# Fitting a nanobody to the helix and strand edge of Mrp17

How does a binder cover hydrophobic side chains when charged residues and polar backbone groups sit right beside them? That is the problem at this site on 37S ribosomal protein Mrp17 from Taphrinales, where a helix runs alongside a strand. Burying nonpolar surface is generally favorable, but a polar group stripped of water needs a new partner.

All structures and binding effects here are model predictions, and experiments might show something different.

Target sequence: MVLYELICLTRAQLTDTTVREIAKTAGATVINNGGVVRSIEDWGHRVLPKPIKKYQSKHDEARYFLMRFDTNPRVQKDLSLTIKLDPRVLRHSVVKLGERLDQIQLHKQPGS

Starting nanobody: EVQLVESGGGLVQAGGSLRLSCVASGITISNSIMAWYRQPPGNERDWVATINDGKAQYADSVKGRFTVSRDNAKNTLYLQMNSLEPEDTATYYCWDLDFWIWGQGTLVTVSS

This is the structural model for those sequences.
């Protein structure tokens, strides 16, 4: 299991229900493949520091949510692809949190 | 209004048992993805258990001792905690993935 952080930027005009459906699909993918969702945070609407051009439209705002989760790298890659292909998502990023912090910690933990 | 209210916490001796309740109002939780988390004093919130479509998952630290269940007639999520240890001392939170809401928490204190 590896700890990841997903930051997802959706179209600003989506309803709260639609945004929660996107997040639920992401979380359920993790859970259904034996992973753990540690948290989902609603960061709300934010003005983008640089507009995103996607689907021949310029987007000055997005709705942000963040999900922290544990899964294997293959499930993470499949999840990232699914999110990338969702036309309601303007941008996403996934950061491996465990490897950046845990590399130092793993070197200090005998037998792990 | 959607609301989750945890109850059932208290002081218990090591080796004892408690049953936590999370009563939902404003939604029906019968097939929601729901989870229990706990926050030990001075520490970050940790995942405890998840229930998804009748399937339950548990953190290794509680597996075999804790059981998550759901009573659809009472719209209530439960956490049965057996063989409690001082390390289980925490504020326990109920969480609903579909609505991104937390309860206010219920404190469990396990004395040696």
């Amino acid at each position: 299991m590896v700890l990841y952080e997903l930051i997802c930027l959706t179209r600003a005009q989506l309803t709260d229900t639609t945004v929660r459906e996107i997040a639920k699909t992401a979380g359920a993918t993790v859970i259904n493949n034996g992973g753990v969702v540690r948290s989902i945070e609603d960061w709300g609407h934010r003005v983008l520091p640089k507009p995103i051009k996607k689907y021949q439209s310029k987007h000055d705002e997005a709705r942000y949510f963040l999900m922290r989760f544990d899964t294997n790298p293959r499930v993470q890659k499949d999840l990232s692809l699914t999110i990338k292909l969702d036309p309601r998502v303007l941008r996403h990023s996934v950061v491996k949190l465990g490897e950046r912090l845990d590399q130092i910690q793993l070197h200090k933990q005998p037998g792990s | 209004e959607v609301q989750l209210v945890e109850s059932g916490g208290g002081l218990v001796q090591a080796g004892g048992s408690l049953r936590l309740s999370c009563v939902a109002s404003g939604i029906t939780i019968s097939n929601s993805i729901m989870a229990w988390y706990r926050q030990p004093p001075g520490n970050e919130r940790d995942w405890v258990a998840t229930i998804n479509d009748g399937k339950a998952q548990y953190a290794d630290s509680v597996k075999g001792r804790f059981t998550v269940s759901r009573d659809n007639a009472k719209n209530t999520l439960y956490l049965q905690m057996n063989s409690l240890e001082p390390e289980d001392t925490a504020t326990y939170y109920c969480w609903d993935l579909d609505f991104w809401i937390w309860g206010q928490g219920t404190l469990v204190t396990v004395s040696s």

Residues are numbered sequentially along each chain, not by an antibody scheme. Each step applies its swaps to the best design so far and is compared with that design.

## 1. L97Y

The binder's L97, in CDR3, rests against the target's K24 and I40. With tyrosine there, predicted affinity falls sharply, so leucine stays. No reliable pose emerges, but the larger ring may not fit the space between helix and strand.

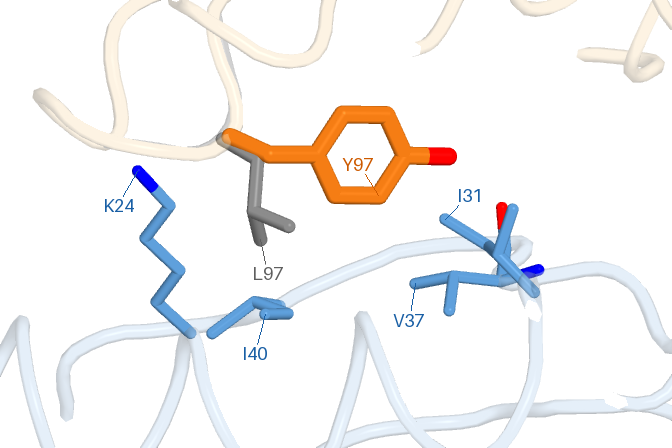
L97Y laid onto the earlier pose near target K24, I31, V37 and I40, with the old side chain gray, the new one orange and target residues blue. Throughout, dashed lines are the polar contacts of just the one model drawn; the description keeps to bonds found in a majority of the models.

## 2. L97F/W100N

Two CDR3 swaps come together: L97 touches target K24 and I40, while W100 lies against target V19, R20, A23, I40, D42 and F65. The pair is expected to hurt badly and is dropped. The binder's placement is uncertain. Asparagine probably cannot cover what the broad indole does, though phenylalanine may share the blame.

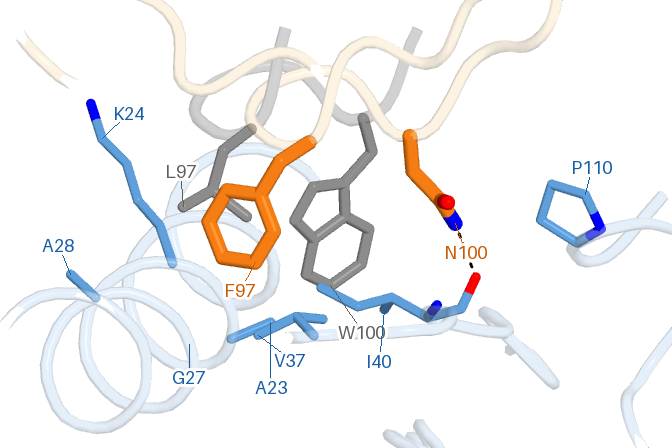
L97F/W100N, with target residues including A23, K24, V37 and I40.

## 3. I33Y

In CDR1, I33 contacts A28 on the target helix. The tyrosine variant is predicted to bind far more weakly, and isoleucine is kept. There is no dependable structure to inspect, but a long aromatic side chain could crowd the helix.

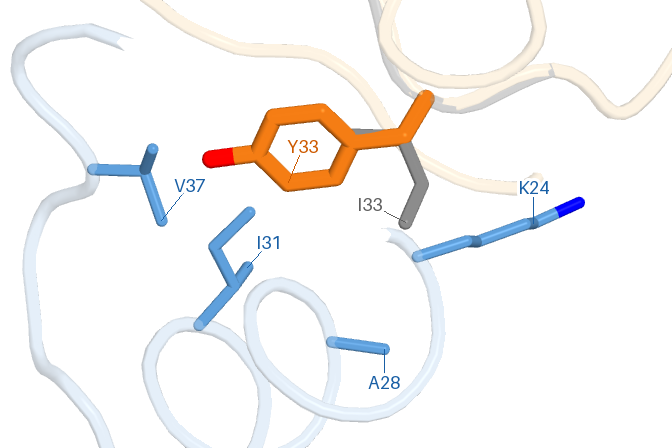
I33Y overlaid on the earlier pose beside target K24, A28, I31 and V37.

## 4. N52R

N52, in CDR2, hydrogen bonds to the target's N32. Swapping it for arginine is predicted to diminish binding greatly, so the swap is discarded. Its contacts cannot be assigned. A charge may be poorly suited to the neighboring nonpolar target residues, A28 and I31.

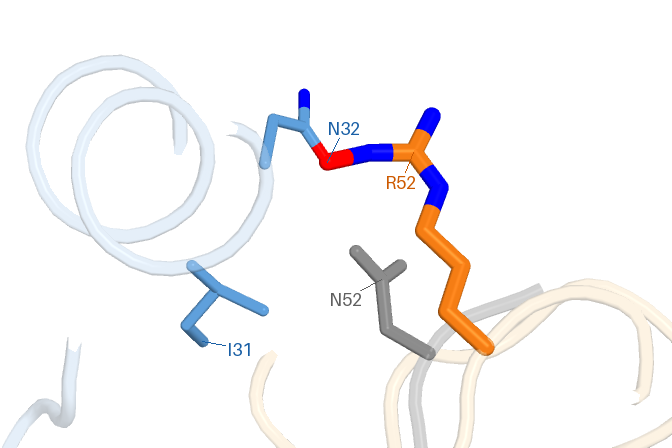
N52R beside target I31 and N32.

## 5. W95E

Glutamate replaces W95, a CDR3 residue that leans on target V37 and I40. Predicted affinity falls steeply, and the starting design stands. No trustworthy pose results. One plausible cost is pulling a carboxylate out of water to sit beside two hydrophobic side chains.

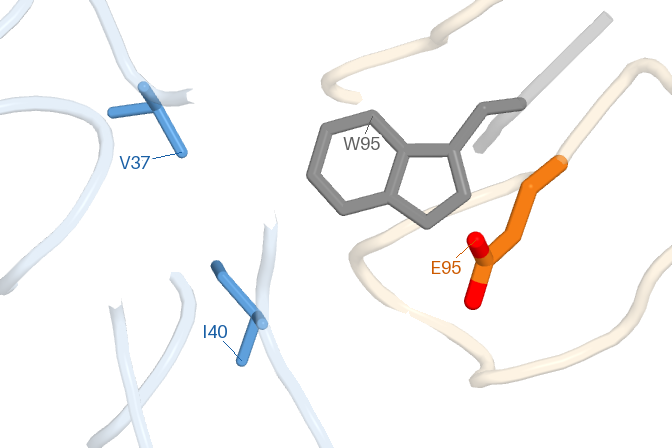
W95E with target V37 and I40.

## 6. L97A

This swap trims the CDR3 leucine that meets target K24 and I40 to a methyl group. It is expected to hurt severely and is not kept. The complex is poorly defined, but alanine probably cannot reach I40. Taken with tyrosine, this suggests a narrow size preference.

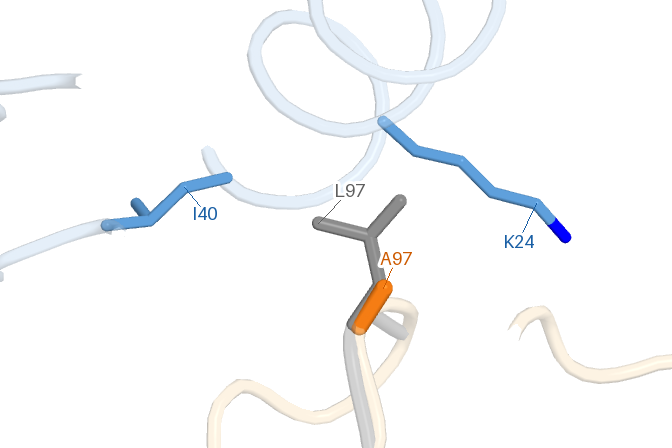
L97A placed on the earlier pose next to target K24 and I40.

## 7. D98R

D98 in CDR3 lies against target K24, forms a salt bridge with it, and hydrogen bonds through its backbone to target R20. Reversing the charge is predicted to diminish binding heavily, so aspartate remains. No clear pose is available, but the likely cause is attraction to K24 turning into repulsion.

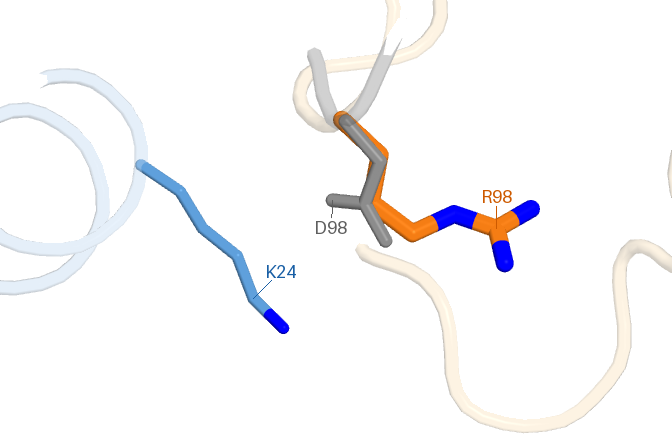
D98R and target K24.

## 8. L97K/F99N

Both CDR3 positions become polar: L97, which contacts target K24 and I40, and F99, which only grazes target R20. The variant is predicted to bind much more weakly and is set aside. Its geometry is unresolved. Putting a lysine beside K24 looks costly, although the effect of F99N cannot be separated out.

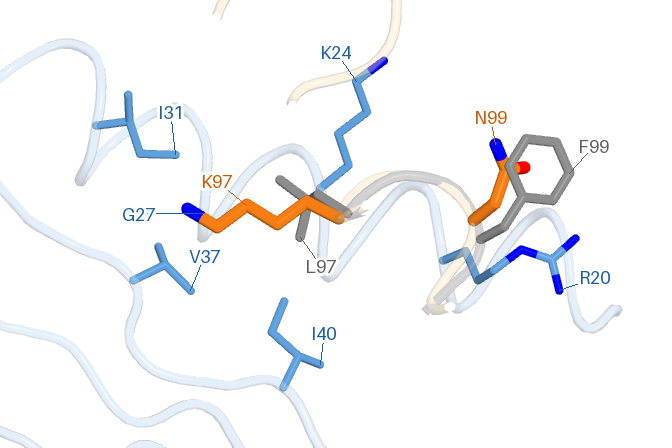
L97K/F99N on the earlier pose, with target residues including R20, K24 and I40.

## 9. T50I

T50, in CDR2, sits against target I31, and isoleucine keeps its branching while removing its hydroxyl. Predicted affinity falls, though less than in the preceding steps, and threonine stays. Without a reliable pose, the added bulk and the missing hydroxyl are both possible explanations.

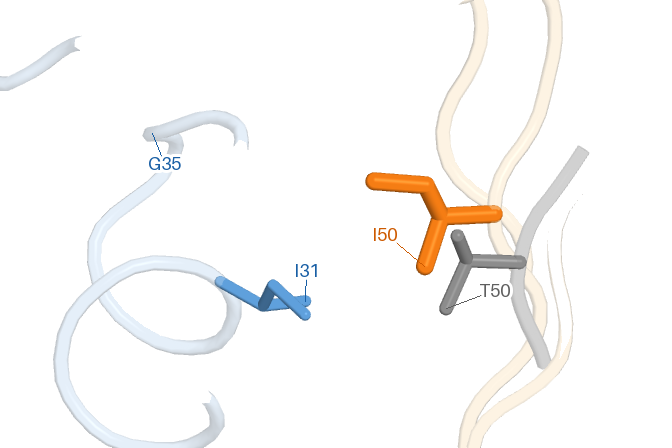
T50I near target I31 and G35.

## 10. T50R

The same threonine next to target I31 now becomes arginine. This is expected to hurt a great deal and is not carried forward. New contacts cannot be read with confidence. Since both a nonpolar and a charged replacement fare poorly, the position may need something small.

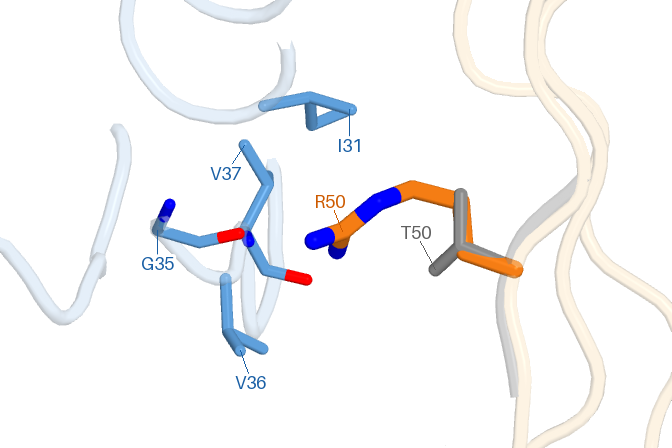
T50R superimposed on the earlier pose by target I31, G35, V36 and V37.

## 11. I33S/N52D

These swaps alter the CDR1 contact with target A28 and the CDR2 hydrogen bond to target N32. Together they are predicted to diminish binding sharply, and neither is kept. No convincing pose emerges. Serine offers less nonpolar surface and aspartate brings a charge toward the helix, so either could be responsible.

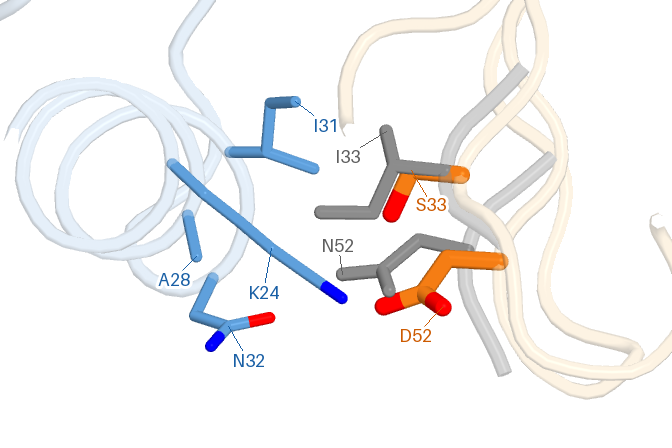
I33S/N52D laid onto the earlier pose with target K24, A28, I31 and N32.

## 12. N52F

Phenylalanine replaces the CDR2 asparagine that hydrogen bonds to target N32. Predicted affinity rises, making this the best design so far.

F52 packs against target A28 and I31, which suggests that covering this nonpolar patch is worth more than the original hydrogen bond. Elsewhere, binder Q57 gains a hydrogen bond to the backbone of target G35 and a contact with V36. Target V37 loses both its backbone hydrogen bond with binder Y37 and its contact with binder W95.

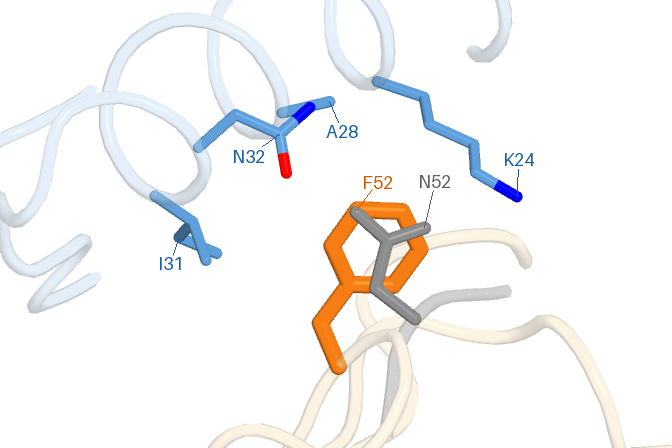
N52F among target K24, A28, I31 and N32.

## 13. T50K/L97G

With F52 in place, T50 in CDR2 only brushes target I31 and V37, while L97 in CDR3 still meets K24 and I40. The double swap is predicted to bind far more weakly and is dropped. Its pose is uncertain. Both changes echo earlier losses, a long cation at 50 and a shortened side chain at 97, so neither can be singled out.

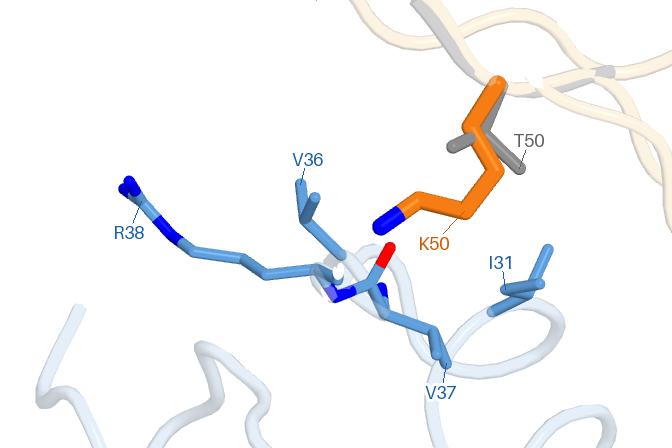
T50K set on the earlier pose near target I31, V36, V37 and R38.

## 14. S32N/Q57N

S32 in CDR1 has no steady target contact, whereas Q57 in CDR2 hydrogen bonds to the backbone of target G35 and touches V36. Making both asparagine is predicted to boost binding, and they join F52 in the best design so far.

The binder's new N32 just grazes target K24, and its N57 lightly touches target I31 and G35. Binder Y37 regains its hydrogen bond to the target V37 backbone, while binder E44 loses a contact with target K108. These contacts do not clearly explain the gain or show which swap supplies it.

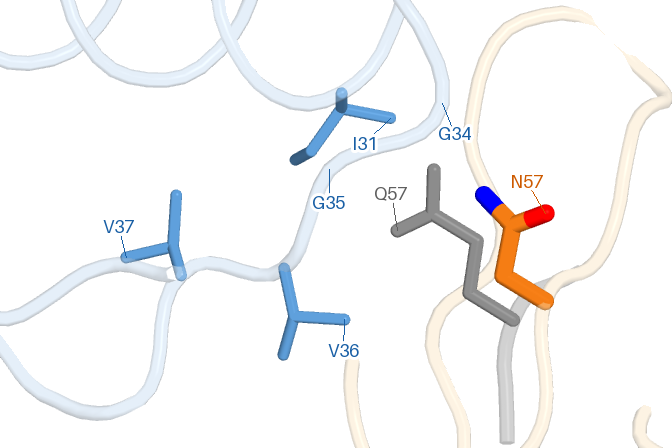
Q57N beside target I31, G34, G35, V36 and V37.

## 15. W95L/F99W

In the current CDR3, W95 lies against target V37, S39 and I40, and F99 against R20. This pair of swaps is expected to hurt, so it is left behind.

L95 makes no steady contact, W99 still meets R20, and the pose shifts. Binder I33 moves from target A28 to G27, binder W47 reaches R38, and binder T50 hydrogen bonds to the V37 backbone. Binder Y37 loses its own bond to that backbone and its packing against R38. Those losses may matter, but the two swaps cannot be judged separately.

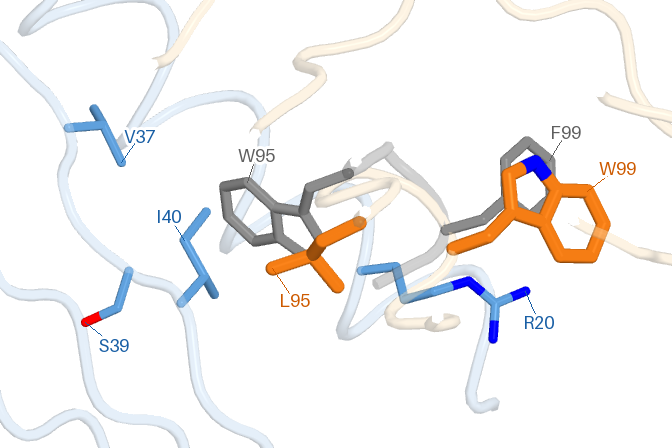
W95L/F99W with target R20, V37, S39 and I40.

## 16. W95S

Here W95 alone changes, trading the ring that touches target V37, S39 and I40 for a small serine. Predicted affinity rises greatly, and this becomes the best design so far.

S95 has no steady target contact, but the binder repositions. Its I33 moves from target A28 to G27, its W47 gains target R38, and its T50 takes over from Y37 in hydrogen bonding to the target V37 backbone. Binder L97 loses contact with target K24.

Removing the ring may let the binder settle better along the strand. That cannot be the whole explanation, since W95E fares badly in the starting design and step 15 shows a similar shift. Unlike step 15, this variant keeps F99 and the packing of Y37 against target R38. A small, uncharged side chain may be what suits the position.

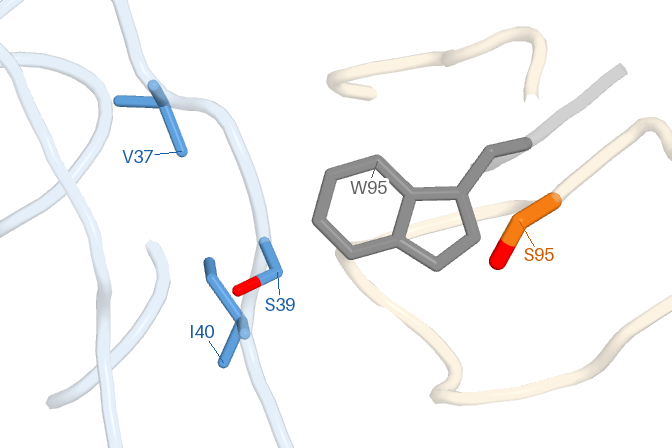
W95S near target V37, S39 and I40.

## 17. I33L/F52I

I33 in CDR1 now contacts target K24, G27 and I31, and F52 in CDR2 covers K24, A28 and I31. Both swaps keep the side chains hydrophobic. The variant is predicted to bind much more weakly and is discarded.

The pose shifts, and neither new residue holds a steady contact. Also lost are the backbone hydrogen bond from binder N31 to target K24 and the packing of binder Y37 and K55 against target R38 and I31, respectively. Shape apparently matters at one or both positions, beyond hydrophobicity alone.

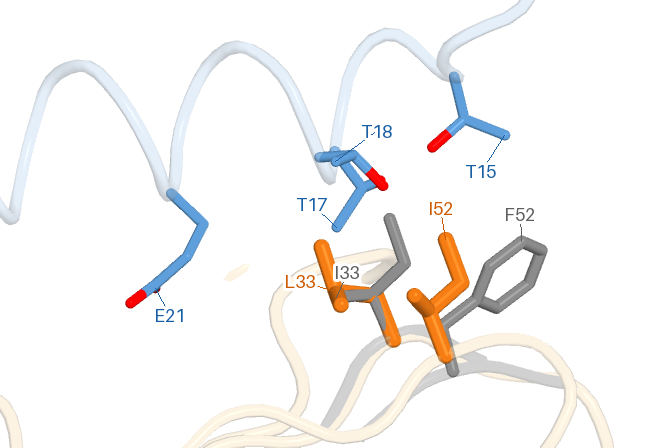
I33L/F52I, with the old binder laid onto the new pose near target T15, T17, T18 and E21.

## The resulting design and what the target favors

The best design overall comes from step 16 and carries S32N/N52F/Q57N/W95S. It is predicted to bind far more tightly than the start, with a confidently modelled interface.

Final sequence: EVQLVESGGGLVQAGGSLRLSCVASGITISNNIMAWYRQPPGNERDWVATIFDGKANYADSVKGRFTVSRDNAKNTLYLQMNSLEPEDTATYYCSDLDFWIWGQGTLVTVSS

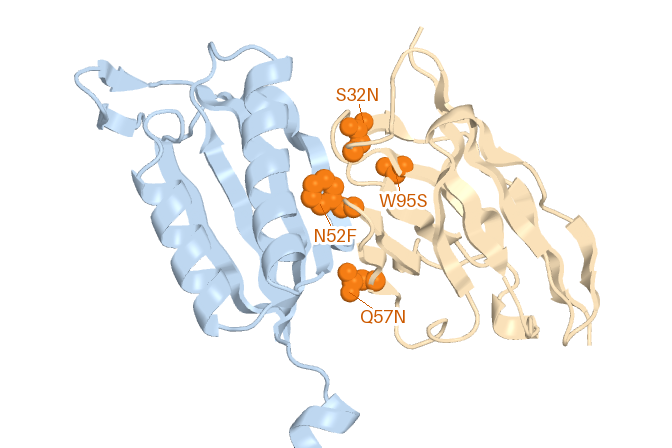
The whole final complex, with the target pale blue, the binder pale orange and side chains that differ from the start as orange spheres.

Along the target helix, the predictions favor closely fitted nonpolar side chains: binder I33 and F52 cover target G27, A28, I31 and part of K24. In CDR3, they favor a medium-sized leucine at 97 against target I40 and an acidic D98 paired with K24. Binder W100 spans target V19, R20, A23, I40, D42 and F65 and looks worth keeping, although it is never changed alone.

Along the strand, the favored design meets the target backbone with hydrogen bonds, from binder T50 to V37 and binder Y37 to R38, while binder W47 covers V36 and R38. Around this core, binder N57 touches target V36, K55 hydrogen bonds to target N32, and D60 forms a salt bridge with target R100. Position 95 does best with a small serine, even though it makes no steady contact itself.

The predictions argue against enlarging T50, resizing L97, putting tyrosine at 33, placing arginine at 52 or 98, or placing glutamate at 95. They also favor judging each swap by the whole interface, because one side chain can change how all the others sit.